Q: The target is the flagellar secretion chaperone FliS from Clostridia.

Target sequence: MEAVNKYLEMAVNTAPPERLLLMLYDGAINFLSRAIGAIEARDFAEANRLIIRVEEIVTELKNSLNHQYEISQHLERVYDFFLSRLFAANVAKDTEVLREVQQHLRELREAWAGIVSQRAGVSFPPSFKGPEV

Starting nanobody, numbered sequentially along its chain: QVQLQESGGGLVQAGGSLRLSCAASGTISSYLAAGWYRQAPGKEREFVATINVFDLTDYADSVKGRFTISRDNAKNTVYLQMNSLKPEDTAVYYCAVFGRRGSGDTYWGQGTQVTVSS

Backbone model:
Amino acid sequence: MEAVNKYLEMAVNTAPPERLLLMLYDGAINFLSRAIGAIEARDFAEANRLIIRVEEIVTELKNSLNHQYEISQHLERVYDFFLSRLFAANVAKDTEVLREVQQHLRELREAWAGIVSQRAGVSFPPSFKGPEV
Amino acid sequence: QVQLQESGGGLVQAGGSLRLSCAASGTISSYLAAGWYRQAPGKEREFVATINVFDLTDYADSVKGRFTISRDNAKNTVYLQMNSLKPEDTAVYYCAVFGRRGSGDTYWGQGTQVTVSS
């Protein structure tokens, strides 16, 4: 995931506010925990709904990529990998594959949060704009 | 380009409740998120609550448990239910919508005054 860290450093100035981005990761991680629990309880309809929700979030992350940066192609491949694994896991109700994707999402979230924290200490432009437009 | 109109502000006694509405001229679900911000006299605008297209929510610590954000996509409206109001909640409340990353646009309403008397 070293290329992912480089991308996140480059993207921090063009991303939506960090709060909104981290909410997407946290939501996907939470929905995966609930989907795993649903599979373990044999509630496969609920698991399906939750996994589809995760796929929608990962799709939003992919569609938000700024392709002006060279490494965005790398992160796009990472998101496509997640989508493929999520689909396969949903078909097979495979909780181990869901846990694998969830761990990768946690790693991305931590990398993003770490970059934001480091930049805030140096001088970080605000992501929000007031009603001055 | 979306236009936002807040309503529901006013004067209320401490402990009371208000419900703010933010009506949008366009499709709110086409945006990544909507939120509420507030600005008291002499202070910086601060975050209150946000809800995204996946109905995930987040709140400022100062309002957790008292305020609830919600969305009605059929009415293109975002709501803020404010319970157990305190004098320190007195502010102009602004609605905002945040574009998906590729668009980058943020749109703000004109604001509605909330005044909480002790």
């Amino acid at each position: 995931m070293e290329a992912v860290n480089k991308y996140l450093e480059m993207a921090v100035n063009t991303a939506p506010p960090e709060r909104l981005l981290l909410m997407l990761y946290d939501g996907a991680i939470n929905f995966l925990s609930r989907a795993i629990g649903a599979i373990e309880a044999r509630d496969f309809a609920e698991a399906n709904r939750l996994i589809i929700r995760v796929e929608e979030i990962v799709t939003e992350l992919k569609n938000s990529l700024n392709h002006q940066y060279e490494i965005s192609q790398h992160l796009e491949r990472v998101y496509d990998f997640f989508l493929s694994r999520l689909f396969a896991a949903n078909v097979a109700k495979d909780t181990e594959v869901l846990r694998e994707v969830q761990q990768h999402l946690r790693e991305l979230r931590e990398a993003w949060a770490g970059i934001v924290s480091q930049r805030a200490g140096v001088s970080f432009p605000p992501s929000f704009k007031g009603p001055e437009v | 380009q979306v236009q936002l109109q807040e309503s529901g502000g006013g004067l209320v006694q401490a402990g009371g409740s208000l419900r703010l509405s933010c009506a949008a001229s366009g499709t709110i679900s086409s945006y990544l998120a909507a939120g509420w911000y507030r600005q008291a006299p002499g202070k910086e605008r601060e975050f209150v609550a946000t809800i995204n297209v996946f109905d995930l929510t987040d709140y400022a610590d100062s309002v957790k448990g008292r305020f609830t954000i919600s969305r009605d996509n059929a009415k293109n409206t975002v709501y803020l239910q404010m319970n157990s109001l305190k004098p320190e909640d007195t502010a102009v409340y602004y609605c905002a919508v945040f574009g998906r990353r590729g668009s980058g646009d943020t749109y703000w309403g004109q604001g509605t005054q909330v005044t909480v008397s002790s």

A: Every structure and effect on binding described here comes from computation rather than experiment.

Q: The first step changes the binder's asparagine 52 to leucine, aspartate 55 to phenylalanine and arginine 101 to threonine. What happens?

A: Predicted affinity falls sharply. Asn52 originally rests against the target's Met23, while Asp55 and Arg101 only graze its Arg53 and Ser64. The variant has no reliable placement to explain the loss. The starting design remains the template, the best so far.

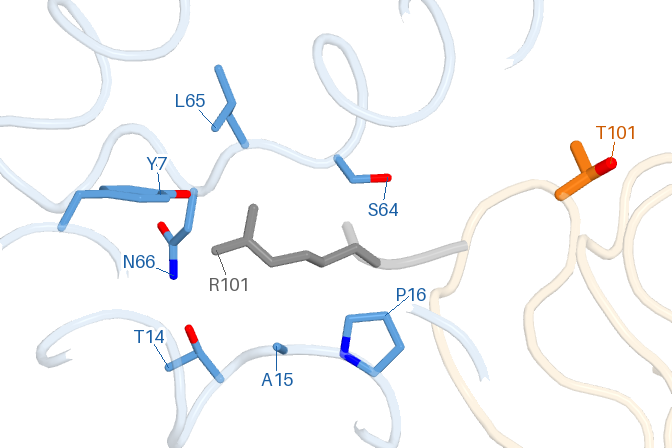
Arginine 101 to threonine near target Ser64 and Asn66, with the old side chain gray, the new one orange and target residues blue. Throughout, dashed lines are the polar contacts of just the one model drawn; the description keeps to bonds found in a majority of the models.

Q: What about asparagine 52 to leucine with arginine 100 to tryptophan and arginine 101 to glycine?

A: That is a large predicted loss, with no dependable model of the complex. Tryptophan cannot replace Arg100's salt bridge to the target's Glu60, which may contribute.

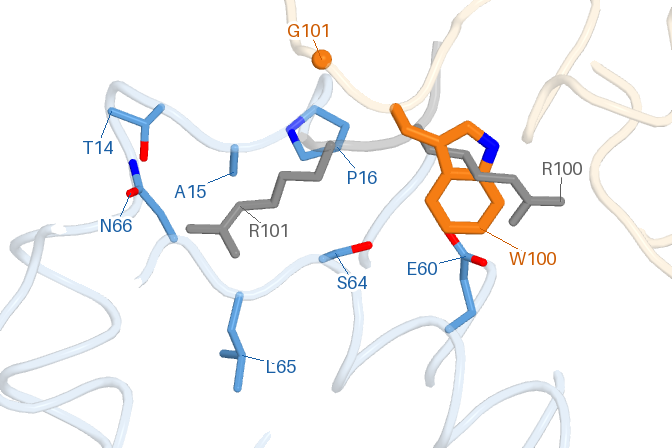
Arginine 100 to tryptophan and arginine 101 to glycine, near target Glu60 and Ser64.

Q: And phenylalanine 54 to tyrosine with leucine 56 to glutamine?

A: Predicted binding is improved, and both edits enter the template. As the binder shifts, Tyr54 keeps the ring's contacts with target Leu24, Arg53, Glu56 and Ile57, adding hydrogen bonds to Glu60 and the Glu56 backbone. Gln56 retains target Gly27 but gives up Met23 and Phe31. A hydroxyl plausibly suits this partly polar site, though the edits are not separated.

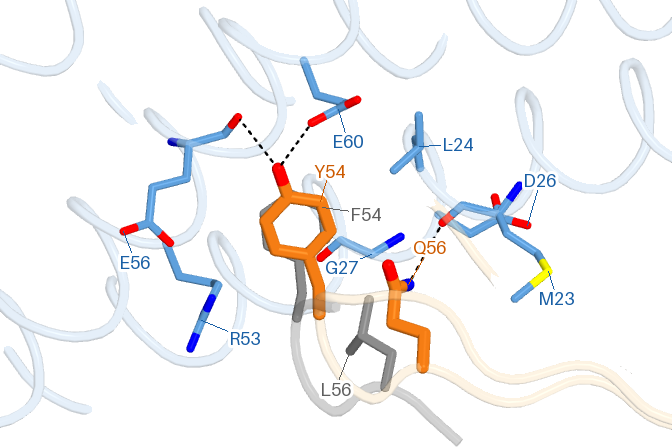
Phenylalanine 54 to tyrosine and leucine 56 to glutamine, with target Gly27, Glu56 and Glu60.

Q: Suppose tyrosine 54 goes back to phenylalanine, and aspartate 58 to isoleucine?

A: Predicted affinity is lower, so the template stands. The pose moves and both hydrogen bonds from position 54 disappear. Ile58 touches target Arg19 and Met23 but lacks aspartate's salt bridge to Arg19. Either polar loss could matter.

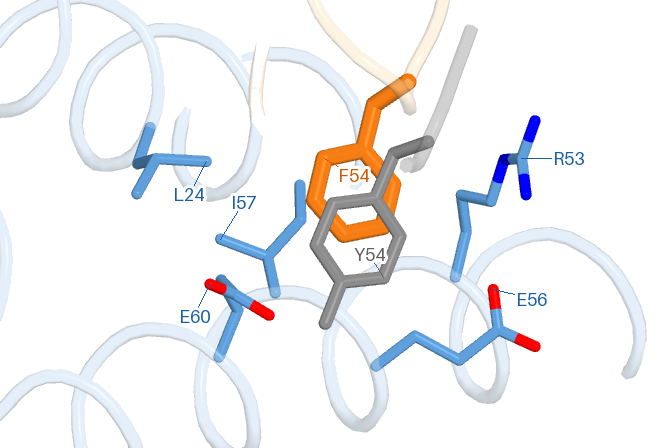
Tyrosine 54 to phenylalanine, among target Leu24, Glu56 and Glu60.

Q: How do leucine 32 to isoleucine, alanine 33 to asparagine and arginine 100 to asparagine fare?

A: They are predicted to diminish binding greatly, and the pose is uncertain. In the template, Leu32 and Ala33 cover target Leu20, and Arg100 pairs with target Glu60. Asparagine seems ill suited to either role, being polar but uncharged.

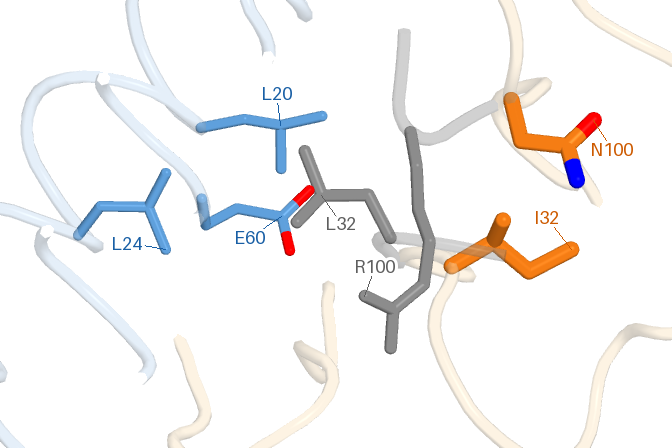
Arginine 100 to asparagine and leucine 32 to isoleucine, beside target Leu20, Leu24 and Glu60.

Q: What follows from glutamine 56 to isoleucine, phenylalanine 98 to methionine and arginine 100 to lysine?

A: Predicted affinity falls steeply. The original residues meet target Gly27, Leu20 and Glu60, respectively. Methionine stays hydrophobic and lysine positive, so shape may matter, but no trustworthy structure shows how.

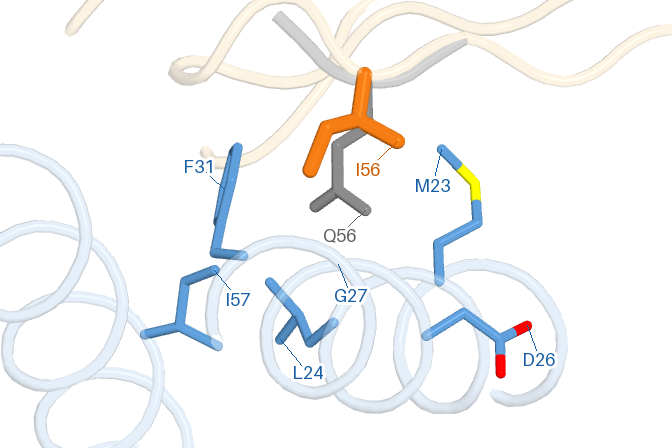
Glutamine 56 to isoleucine, near target Met23, Gly27 and Phe31.

Q: And leucine 32 to lysine, tyrosine 54 to methionine and glutamine 56 to tryptophan?

A: Predicted binding is much reduced, without a clear pose. Possible causes include a charge beside target Leu20 and Leu24, the loss of tyrosine's hydrogen bonds, and extra bulk against target Gly27.

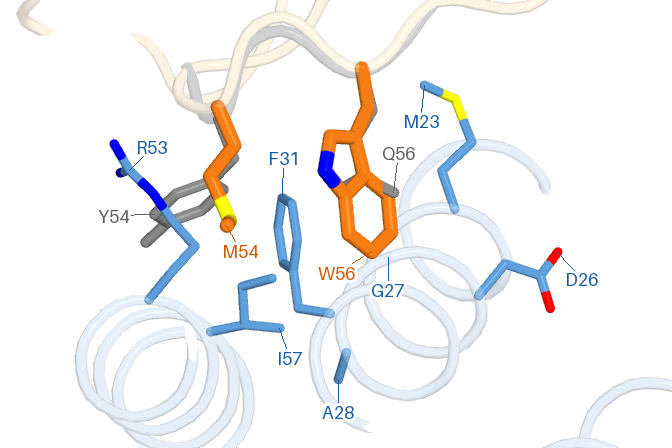
Glutamine 56 to tryptophan and tyrosine 54 to methionine, near target Gly27, Phe31 and Ile57.

Q: What if leucine 32 to lysine comes with asparagine 52 to leucine and tyrosine 54 to phenylalanine?

A: The predicted loss is large, and the new contacts are unreliable. Phe54 and its missing hydroxyl are compatible with a defined pose in earlier designs, so suspicion falls more on the edits facing target Leu20, Met23 and Leu24.

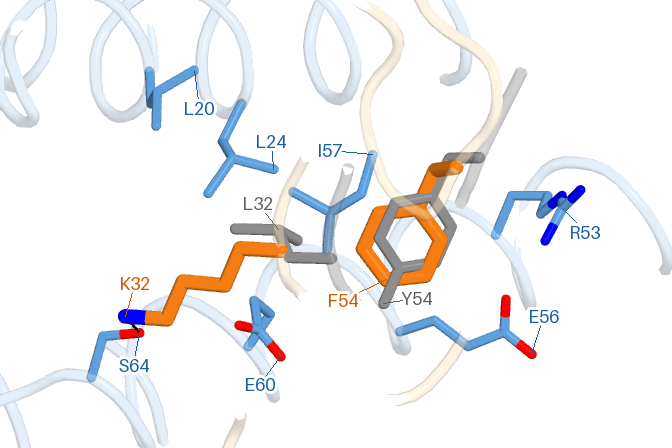
Tyrosine 54 to phenylalanine and leucine 32 to lysine, with target Leu20, Leu24 and Glu60.

Q: The next step takes leucine 32 to glycine, threonine 57 to isoleucine and arginine 100 to tyrosine. The result?

A: Predicted affinity is far lower, and the binder cannot be placed with confidence. Thr57 only skims target Met23, so likelier causes are losing Leu32's hydrophobic packing and Arg100's salt bridge.

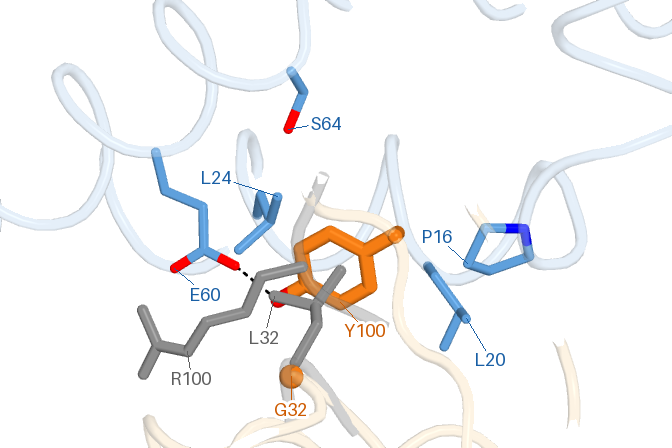
Arginine 100 to tyrosine and leucine 32 to glycine, near target Leu20, Leu24 and Glu60.

Q: How about isoleucine 28 to leucine, threonine 57 to tyrosine and arginine 101 to glycine?

A: Predicted affinity rises, and the template takes all three. The pose shifts, but the contacts offer little explanation. Position 28 still has no consistent partner, Tyr57 skims target Met23 as threonine does, and Gly101 now brushes target Glu60, Asn63 and Ser64.

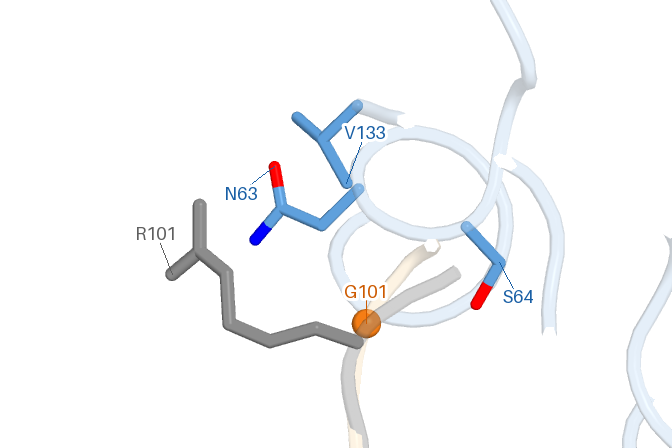
Arginine 101 to glycine, beside target Asn63 and Ser64.

Q: What do glutamine 56 to glutamate, aspartate 58 to serine and aspartate 105 to tyrosine do?

A: They bring a large predicted loss and leave the pose in doubt. Asp105 has no lasting contact, which points tentatively to losing Asp58's salt bridge with target Arg19, or to placing a charge by target Gly27.

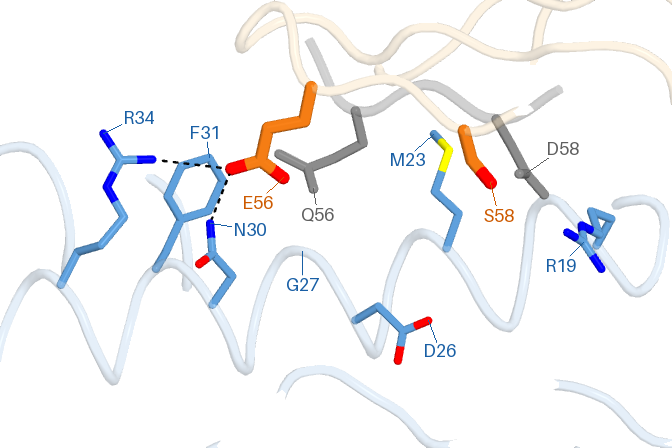
Glutamine 56 to glutamate and aspartate 58 to serine, with target Arg19, Met23 and Gly27.

Q: And alanine 33 to isoleucine with threonine 106 to leucine?

A: Predicted binding is strongly reduced, with no convincing arrangement of the complex. Ala33 sits against target Leu20, where a larger, branched side chain may not fit. Thr106 makes only glancing contact with target Pro125 and Ser127, though its edit could also contribute.

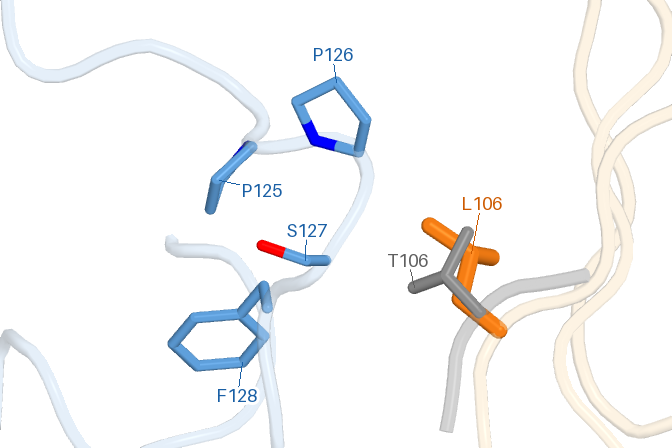
Threonine 106 to leucine, near target Pro125 and Ser127.

Q: What comes of tyrosine 54 to tryptophan and serine 103 to asparagine?

A: Predicted affinity falls a long way. The binder adopts a different pose, with Trp54 against target Phe31, Arg53 and Ile57 and hydrogen bonded to Glu56, but without tyrosine's contacts to Leu24 and Glu60. Asn103 gains just a light touch on target Ser64. The larger ring may not fit tyrosine's site.

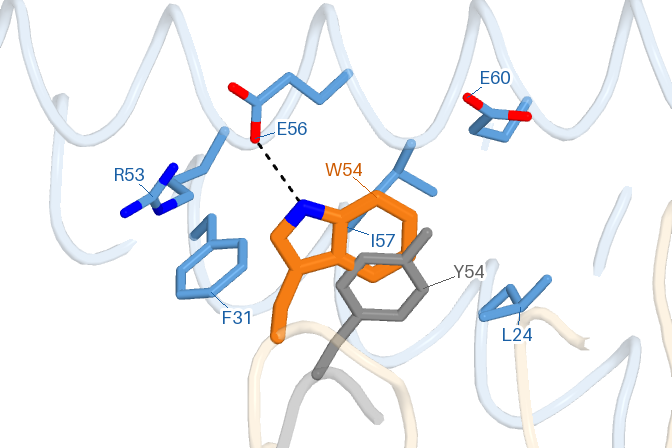
Tyrosine 54 to tryptophan, among target Phe31, Arg53, Glu56 and Ile57.

Q: And tyrosine 54 to asparagine, aspartate 58 to tyrosine and threonine 106 to lysine?

A: These are predicted to diminish binding severely, and no reliable pose emerges. Thr106 is peripheral, so removing both Tyr54's ring and the salt bridge to target Arg19 is the likelier explanation.

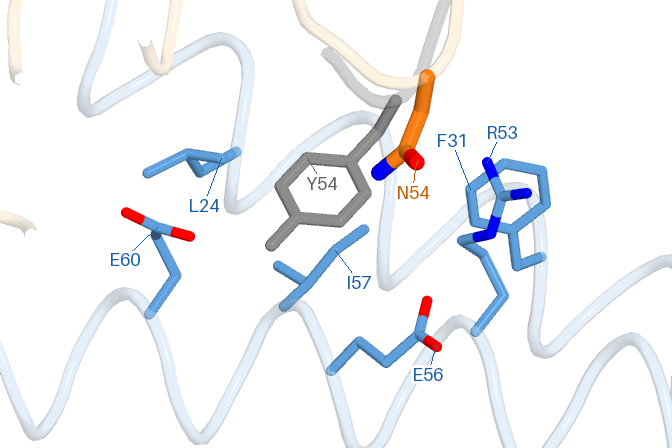
Tyrosine 54 to asparagine, near target Leu24, Ile57 and Glu60.

Q: How does valine 53 to tryptophan do alongside tyrosine 54 to histidine?

A: Predicted affinity is much lower. Position 53 still makes no stable contact. His54 keeps a hydrogen bond to target Glu60 but loses the Glu56 backbone bond and Arg53 packing. As the binder shifts, its Leu32 leaves target Leu24 and its Asn52 loses packing with Met23. New contacts from binder Thr50, Asp55 and Gln56 to target Leu20, Arg53 and Met23, including a salt bridge, apparently do not compensate.

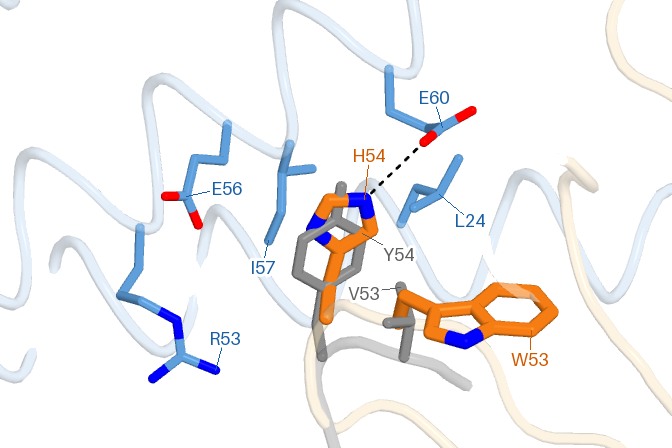
Tyrosine 54 to histidine and valine 53 to tryptophan, with target Arg53, Glu56 and Glu60.

Q: What about glycine 99 to serine and glycine 102 to serine?

A: The pair is predicted to boost binding and joins the template. The pose shifts, with position 99 still lacking a regular partner and Ser102 grazing target Leu65 as well as Asn63 and Ser64. Such faint contacts explain little, although replacing flexible glycines might steady the CDR3 loop.

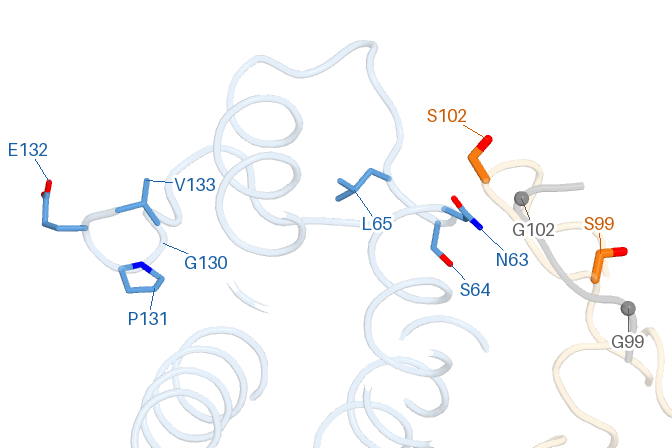
Glycine 102 to serine and glycine 99 to serine, near target Asn63, Ser64 and Leu65.

Q: And glutamine 56 to tyrosine with serine 102 to phenylalanine?

A: Predicted binding is essentially unchanged, so neither edit is kept. Tyr56 reaches target Met23, Asp26 and Asn30 besides Gly27, and Phe102 lies against target Asn66. In the shifted pose, Tyr54 adds a backbone hydrogen bond to target Arg53, and Arg100 adds packing against target Glu60. More contact brings no evident benefit here.

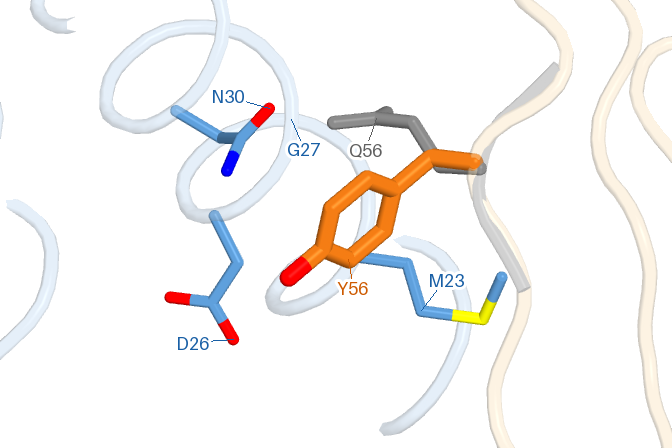
Glutamine 56 to tyrosine, beside target Met23, Asp26, Gly27 and Asn30.

Q: What happens with leucine 32 to proline, threonine 50 to serine and asparagine 52 to arginine?

A: A large predicted loss follows, with the pose unresolved. Proline may distort the loop at target Leu20 and Leu24, serine trims a side chain resting on target Met23, and arginine could crowd a spot where Asn52 only brushes Met23 and Leu24.

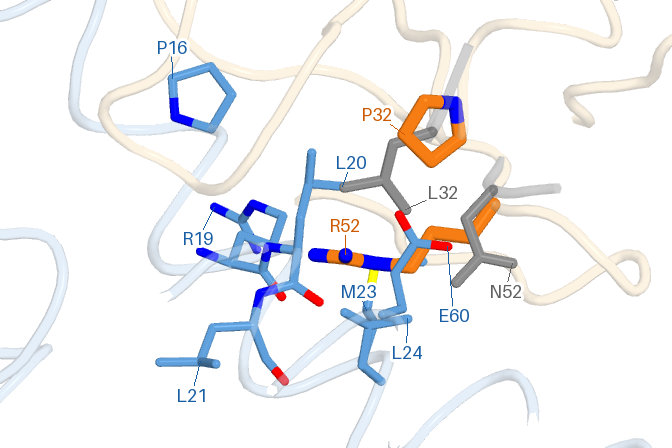
Asparagine 52 to arginine and leucine 32 to proline, near target Leu20, Met23 and Leu24.

Q: Which design comes out best?

A: The template carrying Leu28, Tyr54, Gln56, Tyr57, Ser99, Gly101 and Ser102. Its predicted affinity is far higher than the starting design's, and its interface is modelled with confidence.

Final sequence: QVQLQESGGGLVQAGGSLRLSCAASGTLSSYLAAGWYRQAPGKEREFVATINVYDQYDYADSVKGRFTISRDNAKNTVYLQMNSLKPEDTAVYYCAVFSRGSSGDTYWGQGTQVTVSS

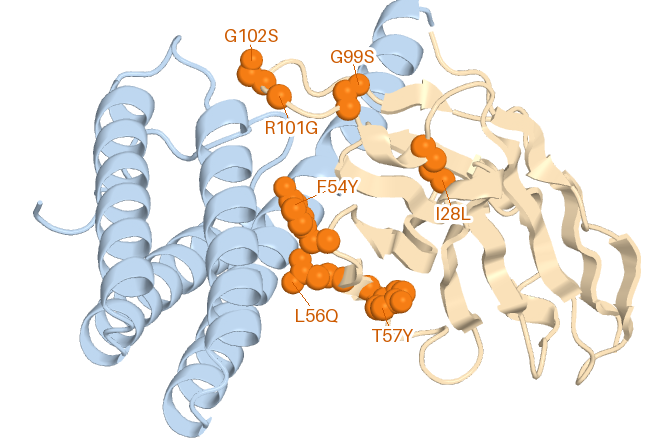
The final complex, with the target pale blue, the binder pale orange and side chains that differ from the start as orange spheres.

Q: So what does this target want from a binder?

A: The predictions favor hydrophobic cover for its helices, flanked by complementary charges. Binder Leu32, a small Ala33 and Phe98 cover target Leu20, while Thr50 meets target Met23. Binder Phe47 and an acidic Asp58 engage target Arg19, and a basic Arg100 pairs with target Glu60. At binder position 54 they favor tyrosine, which combines ring packing with hydrogen bonds to target Glu56 and Glu60.

There appears to be more freedom at binder positions 56, 57, 101 and 102. The predictions argue against replacing Tyr54, disturbing either salt bridge, or altering Leu32, Ala33 or Asn52, though each warning rests on edits made in combination.